Mutating a minibinder against an SMI1/KNR4 family protein

The target, a bacterial SMI1/KNR4 family protein or one domain of it: MSIFWEKLLSVCSSDISSEKGQKVPAAFHDYPLVEDLINLLNKRNGFYGFESALHVFSVETDGEEIGLIDWNDNSLWIDCYDDLARNAIFFAEDVFGGQFCIKKDGIYTFDPETGSFDYLAPDINEWCKNILEDYQVLTGYPLANAWQKKYGSIPAGYRLAPKIPFVVGGKYEPDNLYLEKSTVAMKARAHIALQIRDVPDGSNIQLTLK

The starting binder, 71 residues long: MKTYEEYLREFLEEVERELEAGRIRSKEELDREAEKFKEFLRERGFNVDSKYFFAYKVLKALRKAFRRARR

Predicted starting complex, target first:
Amino acid sequence: MSIFWEKLLSVCSSDISSEKGQKVPAAFHDYPLVEDLINLLNKRNGFYGFESALHVFSVETDGEEIGLIDWNDNSLWIDCYDDLARNAIFFAEDVFGGQFCIKKDGIYTFDPETGSFDYLAPDINEWCKNILEDYQVLTGYPLANAWQKKYGSIPAGYRLAPKIPFVVGGKYEPDNLYLEKSTVAMKARAHIALQIRDVPDGSNIQLTLK
Amino acid sequence: MKTYEEYLREFLEEVERELEAGRIRSKEELDREAEKFKEFLRERGFNVDSKYFFAYKVLKALRKAFRRARR
């Protein structure tokens, strides 16, 4: 059972922060799974995997590396989503800034362009298993690898944002991606998500390619 | 003539029914259906050659459907 988080850590970077003995932050006590997350972070306090495609936050901010506590301060980006991003603890992200989060009943993904949550796993160990088994889809690794081969490494505090949003037909290709600060990218996409929420019918805007 | 998004919606609805019925039970079976759908689109003139596009428009959606069915 717990073996999957050890396997994940074995293929990921060293810790972002050397701080140990972290406790469950008081703000997160209503989320039972946060204890399991803190246990993982006490083994490795923040890390990257799959050539920066996966980023797991350290508990506290360390220089340019925003930490779990600050990332979940509502004023940083969550408030920009109105009520869409409430009631979750965001603990990791894919290369595009798609979020992995803890809700009261399990682990979910959060799509920053739509503000939608999708169920992923019942606990942290199963999340680690899912990442190990499906990292190409879940982290965006193939595109992260292709982009970095062409343009260079993704620095701390940055993700790859689409020039044309994916939800409105932006291509999953290196030339549609640029470096952006993770907080700026989340704030910008919140505006897109709120506009999508306000469109009443299911008609999609589709870009026609020639 | 239908758009890519219309075909995708119809495909995903059918796959969800197959998952609920227990006729699709594994990721391998889903991947096989995804390859059939890719060929279906190619035959209709859609550009499906970008592996990133297919992974993130099709496979991601199928993975979500699979997880919902098993929950």

The binder meets the target mainly through its third helix and the flanking loops. The target site includes a largely nonpolar patch (V137, P142, L143, Y172), a region around L120 and D134, and an acidic and aromatic group (D105, Y108, D118, Y119). The structures and binding effects described here may be plausible, but all are computed rather than measured. Each step mutates the best design so far, called the parent. Residues numbered up to 71 below are the binder's, and higher ones are the target's.

1. Binder Y56 rests against target V137, G140 and Y172 and hydrogen bonds to the Q136 backbone. What happens when Y56->F removes its hydroxyl? Prediction: affinity is expected to stay about the same, and the parent is kept. F56 loses the hydrogen bond but adds packing with P142 and L143, which may compensate.

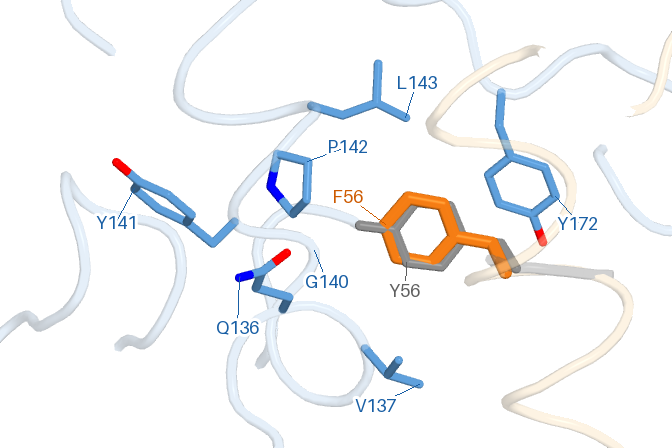
Y56->F, with the old side chain gray, the new one orange, and target residues including Q136, V137 and Y172 blue. Throughout, dashed lines are the polar contacts of just the one model drawn; the discussion ignores those that don't recur across predictions.

2. Loop residue Y52 lies against target P142, L143, Y172 and E173, while K64 in helix 3 forms a salt bridge with D118. How does Y52->L/K64->R fare? Prediction: the pair is predicted to destabilize the complex greatly and is dropped. The variant cannot be placed reliably on the target. Since arginine keeps the charge, the lost aromatic ring is a plausible cause, but this step cannot separate the two.

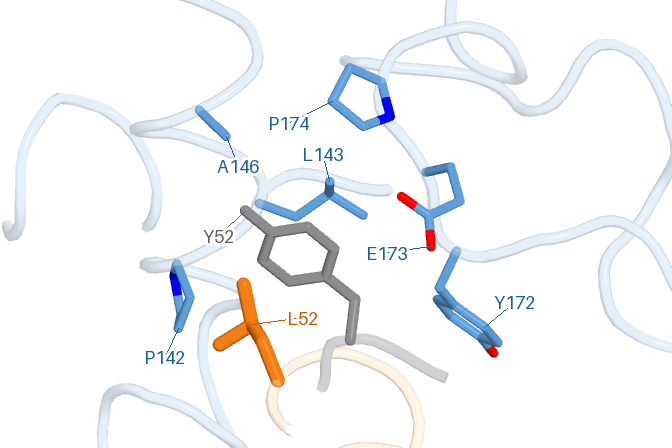
Y52->L, overlaid on the parent's pose, near target P142, L143, Y172 and E173.

3. T3 makes no lasting target contact, while the terminal R71 pairs with target D105, hydrogen bonds to Y108 and leans on Y119. What follows from T3->E/R71->S? Prediction: computed affinity decreases sharply, so the parent stays. No dependable binding arrangement emerges. Serine is probably too short to replace arginine's contacts and lacks its charge, although E3 may also contribute.

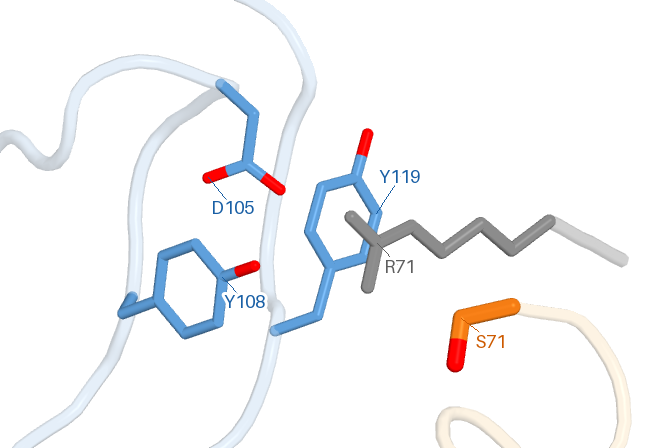
R71->S beside target D105, Y108 and Y119.

4. Y56->Q puts a flexible amide where a ring meets target V137, G140 and Y172. Does the ring matter? Prediction: modelled affinity is essentially unchanged, and tyrosine is retained. Q56 contacts target F96 and Y172 and hydrogen bonds to the V137 backbone, suggesting that this spot can be filled in more than one way.

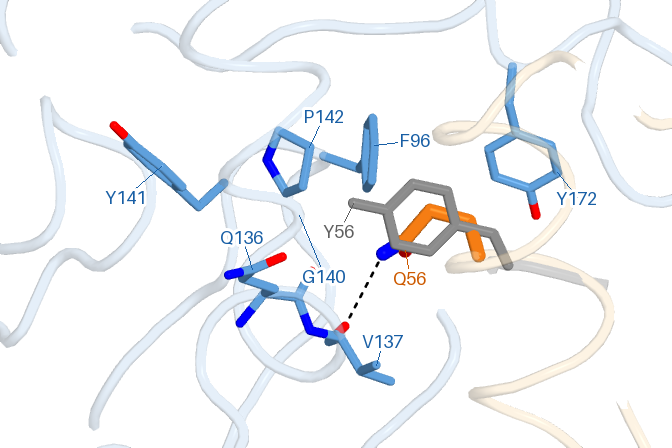
Y56->Q among target F96, Q136, V137 and Y172.

5. What does Y52->I do on its own, exchanging the ring on target P142, L143, Y172 and E173 for a branched aliphatic group? Prediction: the variant is a poorer predicted binder and is set aside. Its placement is uncertain, so new contacts cannot be assigned. Hydrophobicity alone seems insufficient here, and tyrosine's reach or flat face may be what counts.

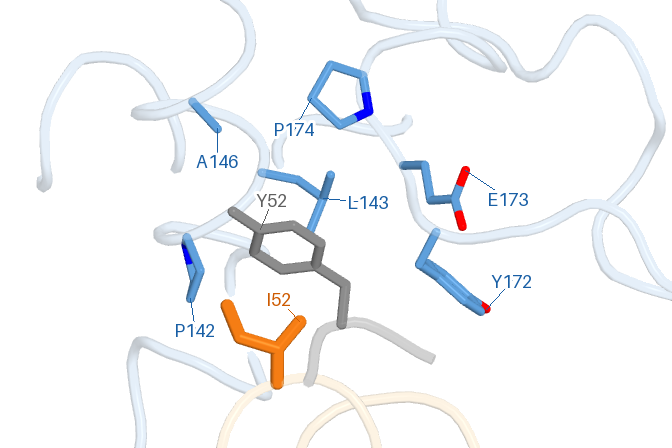
Y52->I near target P142, L143, Y172 and E173.

6. Y52->K/R71->K places one lysine by target P142 and L143 and another where arginine engages D105, Y108 and Y119. How does the complex respond? Prediction: expected affinity decreases, and neither mutation is kept. The binding geometry is unresolved. Lysine may suit the nonpolar patch poorly, and at position 71 it keeps the charge without arginine's broad hydrogen-bonding group, so either change could be responsible.

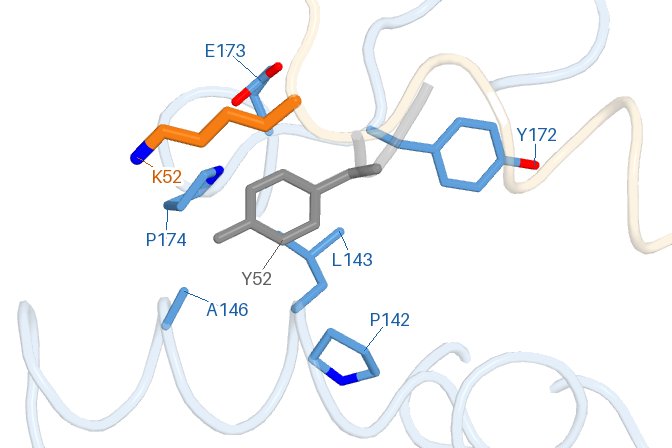
Y52->K, overlaid on the parent's pose, with target P142, L143 and Y172.

7. R67 in helix 3 touches target L120 and hydrogen bonds to the Y119 backbone. What comes of R67->Y? Prediction: the mutation is predicted to stabilize the complex greatly, and this variant becomes the parent. Y67 nestles against Y119, L120, N130 and L138 and hydrogen bonds to D134. Binder K27 and R63 also gain packing with D134, while K60 eases off V137. A ring with a polar tip probably suits this leucine-lined spot better than an arginine that had no salt bridge.

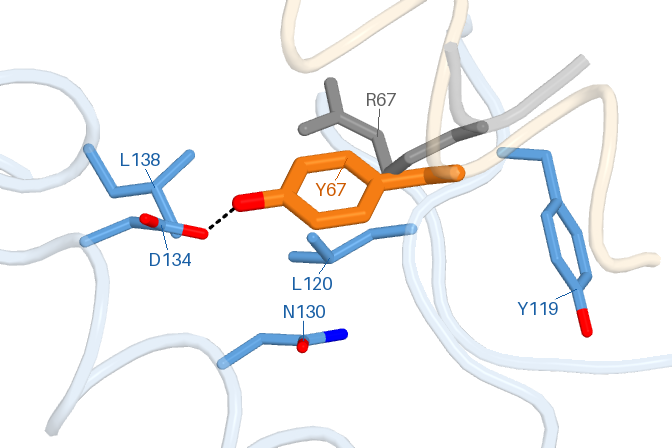
R67->Y among target Y119, L120, N130, D134 and L138.

8. Y52 still covers the patch around target P142, and R63 in helix 3 forms a salt bridge with D134. What is the effect of Y52->V/R63->K? Prediction: this is a much poorer predicted binder, and the parent stands. K63 keeps the salt bridge and touches V137, but V52 only grazes P142, and binder Y67 loses its contact with L138. Reduced packing at position 52 would fit step 5, though K63 may share the blame.

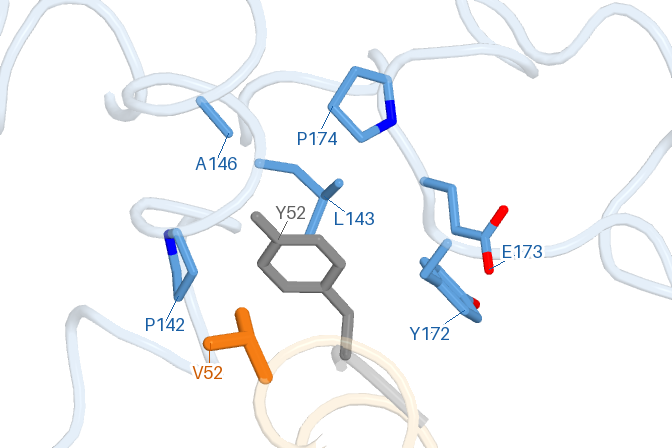
Y52->V beside target P142, L143, Y172 and E173.

9. In the parent, Y52 lies on target P142 and L143, and Y56 contacts F96, V137, G140, L143 and Y172. What if Y52->K/Y56->E gives both positions a charge? Prediction: modelled affinity decreases steeply, and the pair is discarded. The binder shifts, leaving K52 without a steady partner and E56 touching only Y172, while K27 loses its salt bridge to D134. Charged groups are probably poor substitutes for two rings on this mostly nonpolar surface.

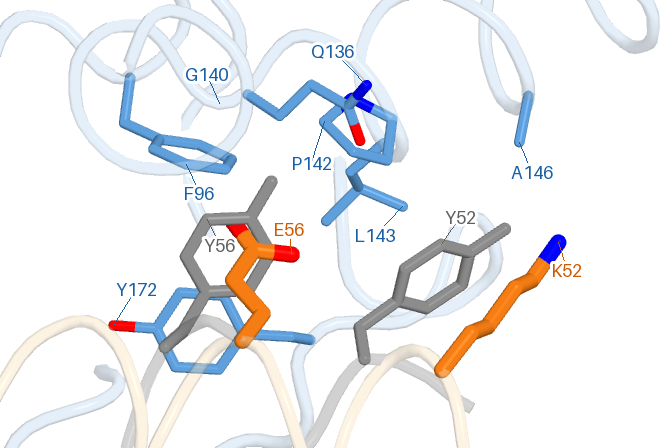
Y52->K/Y56->E with target F96, P142, L143 and Y172.

10. R68, late in helix 3, pairs with target D118, and R71 pairs with D105. How does the hydrophobic exchange R68->I/R71->I turn out? Prediction: it is predicted to destabilize the complex severely and is not carried forward. No trustworthy bound structure results. Isoleucine can form neither salt bridge, which likely loosens this end of the binder.

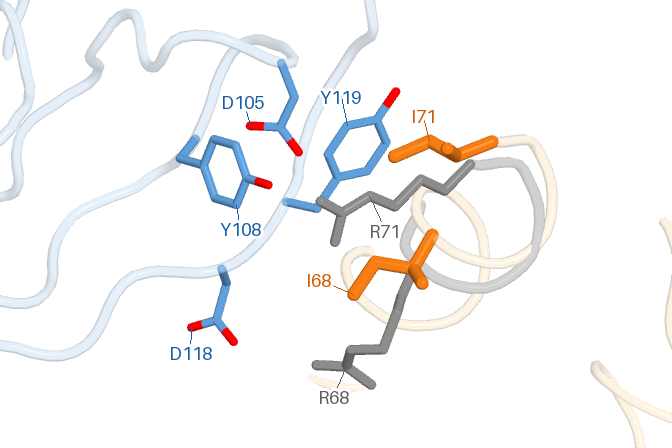
R68->I/R71->I, overlaid on the parent's pose, near target D105, Y108, D118 and Y119.

11. Y67 sits against target L120 and L138 and bonds to D134, while R71 meets D105, Y108 and Y119. Where does Y67->L/R71->Y lead? Prediction: there is a large decrease in computed affinity, so the parent remains. With the binder's position in doubt, any explanation is tentative. Leucine cannot hydrogen bond to D134, and tyrosine offers D105 no positive charge, so both losses may count.

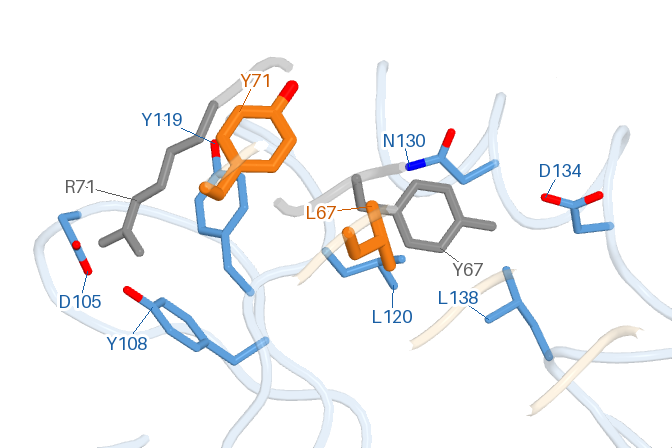
Y67->L/R71->Y with target D105, Y108, Y119, L120 and D134.

12. K60 in helix 3 only brushes target D94 and V137. What does K60->R change? Prediction: the variant is about as good a predicted binder as the parent, which is kept. R60 settles against V137 but forms no salt bridge, and that extra packing apparently adds little.

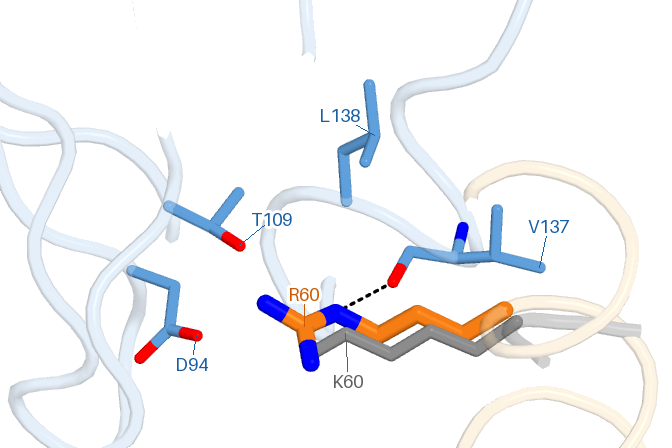
K60->R near target D94, T109, V137 and L138.

13. K27 in helix 2 forms salt bridges with target E133 and D134, while loop residue F54 has no steady target contact. What results from K27->L/F54->D? Prediction: expected affinity increases, and both mutations enter the parent. L27 lies against E133 and D134, and D54 touches K171 and Y172 and hydrogen bonds to the Y172 backbone. Binder Y56 and K57 gain hydrogen bonds to the backbones of V137 and F166, respectively, while Y52 leaves P142, L143 and Y172. The rearranged contacts around the loop may outweigh the lost salt bridges, but neither mutation can be credited alone.

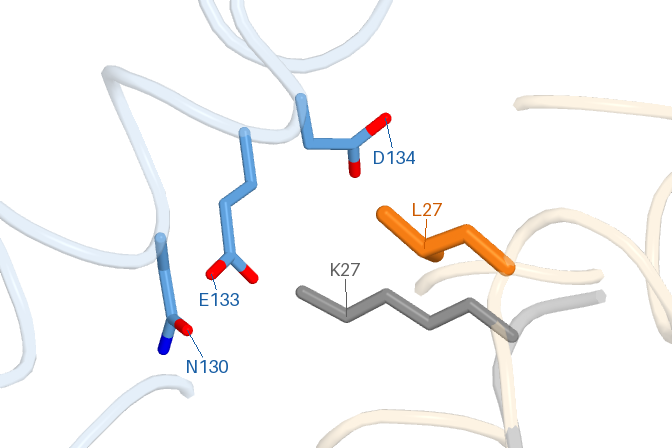
K27->L beside target N130, E133 and D134.

14. R63 packs against target D134 and V137 and forms a salt bridge with the aspartate. How does R63->M, long but uncharged, compare? Prediction: it makes a far poorer predicted binder, so arginine stays. The variant finds no well-defined position on the target. Methionine could plausibly supply packing, which points to the lost charge pairing as the cause.

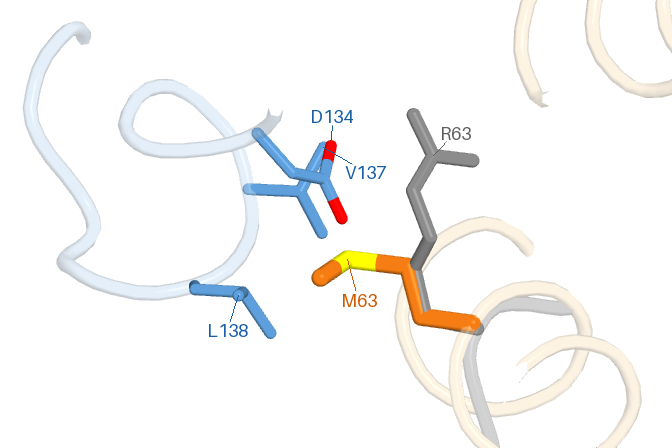
R63->M, overlaid on the parent's pose, with target D134, V137 and L138.

15. I24->V/F53->A trims two loop residues: I24 has no regular target contact, and F53 hydrogen bonds to target K171 through its own backbone. Does their size matter? Prediction: computed affinity decreases, and the pair is dropped. V24 remains off the interface, and A53 touches K171. These contacts do not explain the loss.

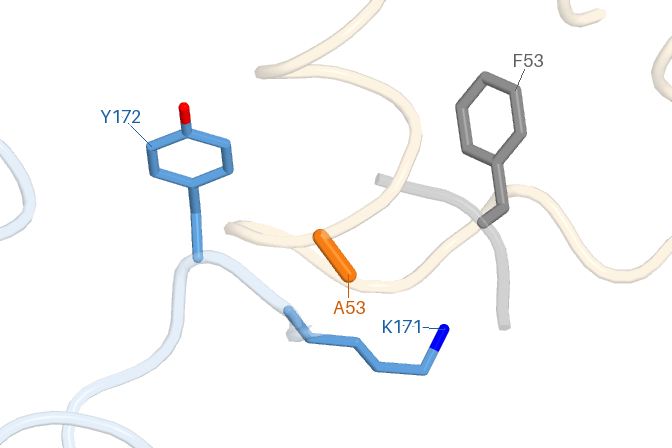
F53->A near target K171 and Y172, with the parent overlaid on the variant's pose.

16. R9 in helix 1 makes no steady contact with the target. What does the charge reversal R9->E do? Prediction: it is predicted neither to stabilize nor to destabilize the complex appreciably, and the parent is unchanged. E9 also has no target partner, so its charge is probably too distant to matter.

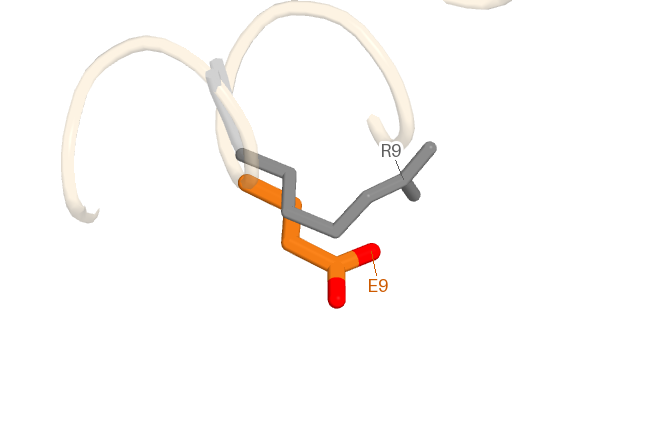
R9->E, with no target residue close enough to be drawn.

17. Neighbors R63 and K64 pair with target D134 and D118, respectively. What happens with R63->L/K64->R? Prediction: modelled affinity decreases greatly, and neither mutation is adopted. The binder docks differently, with L63 on Y172 and R64 taking over the contacts with D134 and V137, salt bridge included. This suggests that D134 favors a positive partner, here at the expense of the parent's alignment.

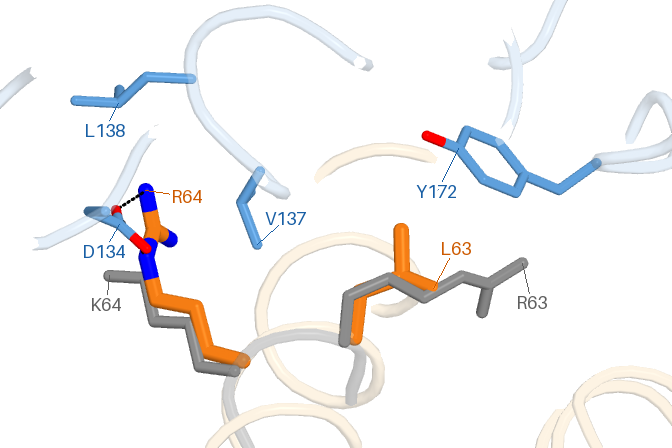
R63->L/K64->R with target D134, V137, L138 and Y172, the parent overlaid on the variant's pose.

18. L27 rests on target E133 and D134, and L59 in helix 3 rests on V137. How do the longer side chains of L27->M/L59->Y fit? Prediction: they are predicted to destabilize the complex, and both leucines stay. M27 touches only D134, and Y59 makes just glancing contact with V137. Poorer packing at either position could account for the result.

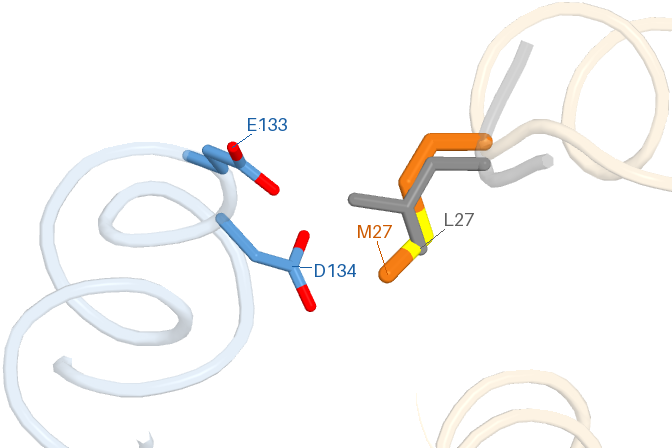
L27->M beside target E133 and D134.

The best design overall comes from step 13, carries K27->L/F54->D/R67->Y, and is a far better predicted binder than the start: MKTYEEYLREFLEEVERELEAGRIRSLEELDREAEKFKEFLRERGFNVDSKYFDAYKVLKALRKAFYRARR

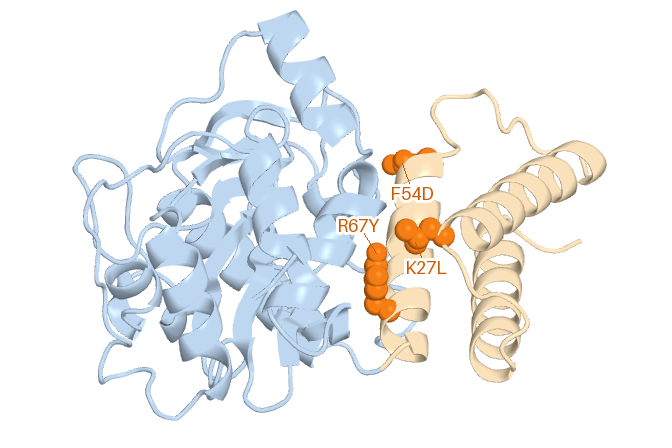
The whole final complex, with the target pale blue, the binder pale orange, and the side chains from K27->L/F54->D/R67->Y as orange spheres.

The predictions favor a binder that presents helix 3 with a tyrosine at position 67, packed against target L120, N130 and L138 and bonded to D134, and a positive side chain, here arginine, at 63 to pair with D134. Single mutations support both choices. They also favor keeping K64 and R68 opposite target D118, and R71 against D105, Y108 and Y119, although these positions change only alongside others.

Elsewhere, the predictions favor L27 together with D54, with D54, Y56 and K57 hydrogen bonding to the target backbone around Y172 and V137. In the starting design, position 56 also accepts phenylalanine or glutamine. Every variant that replaces Y52 is a poorer predicted binder, yet that residue leaves the interface in the final design, where its importance is untested. The changes to avoid are removing positive charges that face the target's aspartates, charging both 52 and 56 over the nonpolar patch, trimming I24 and F53 together, and lengthening L27 and L59 together.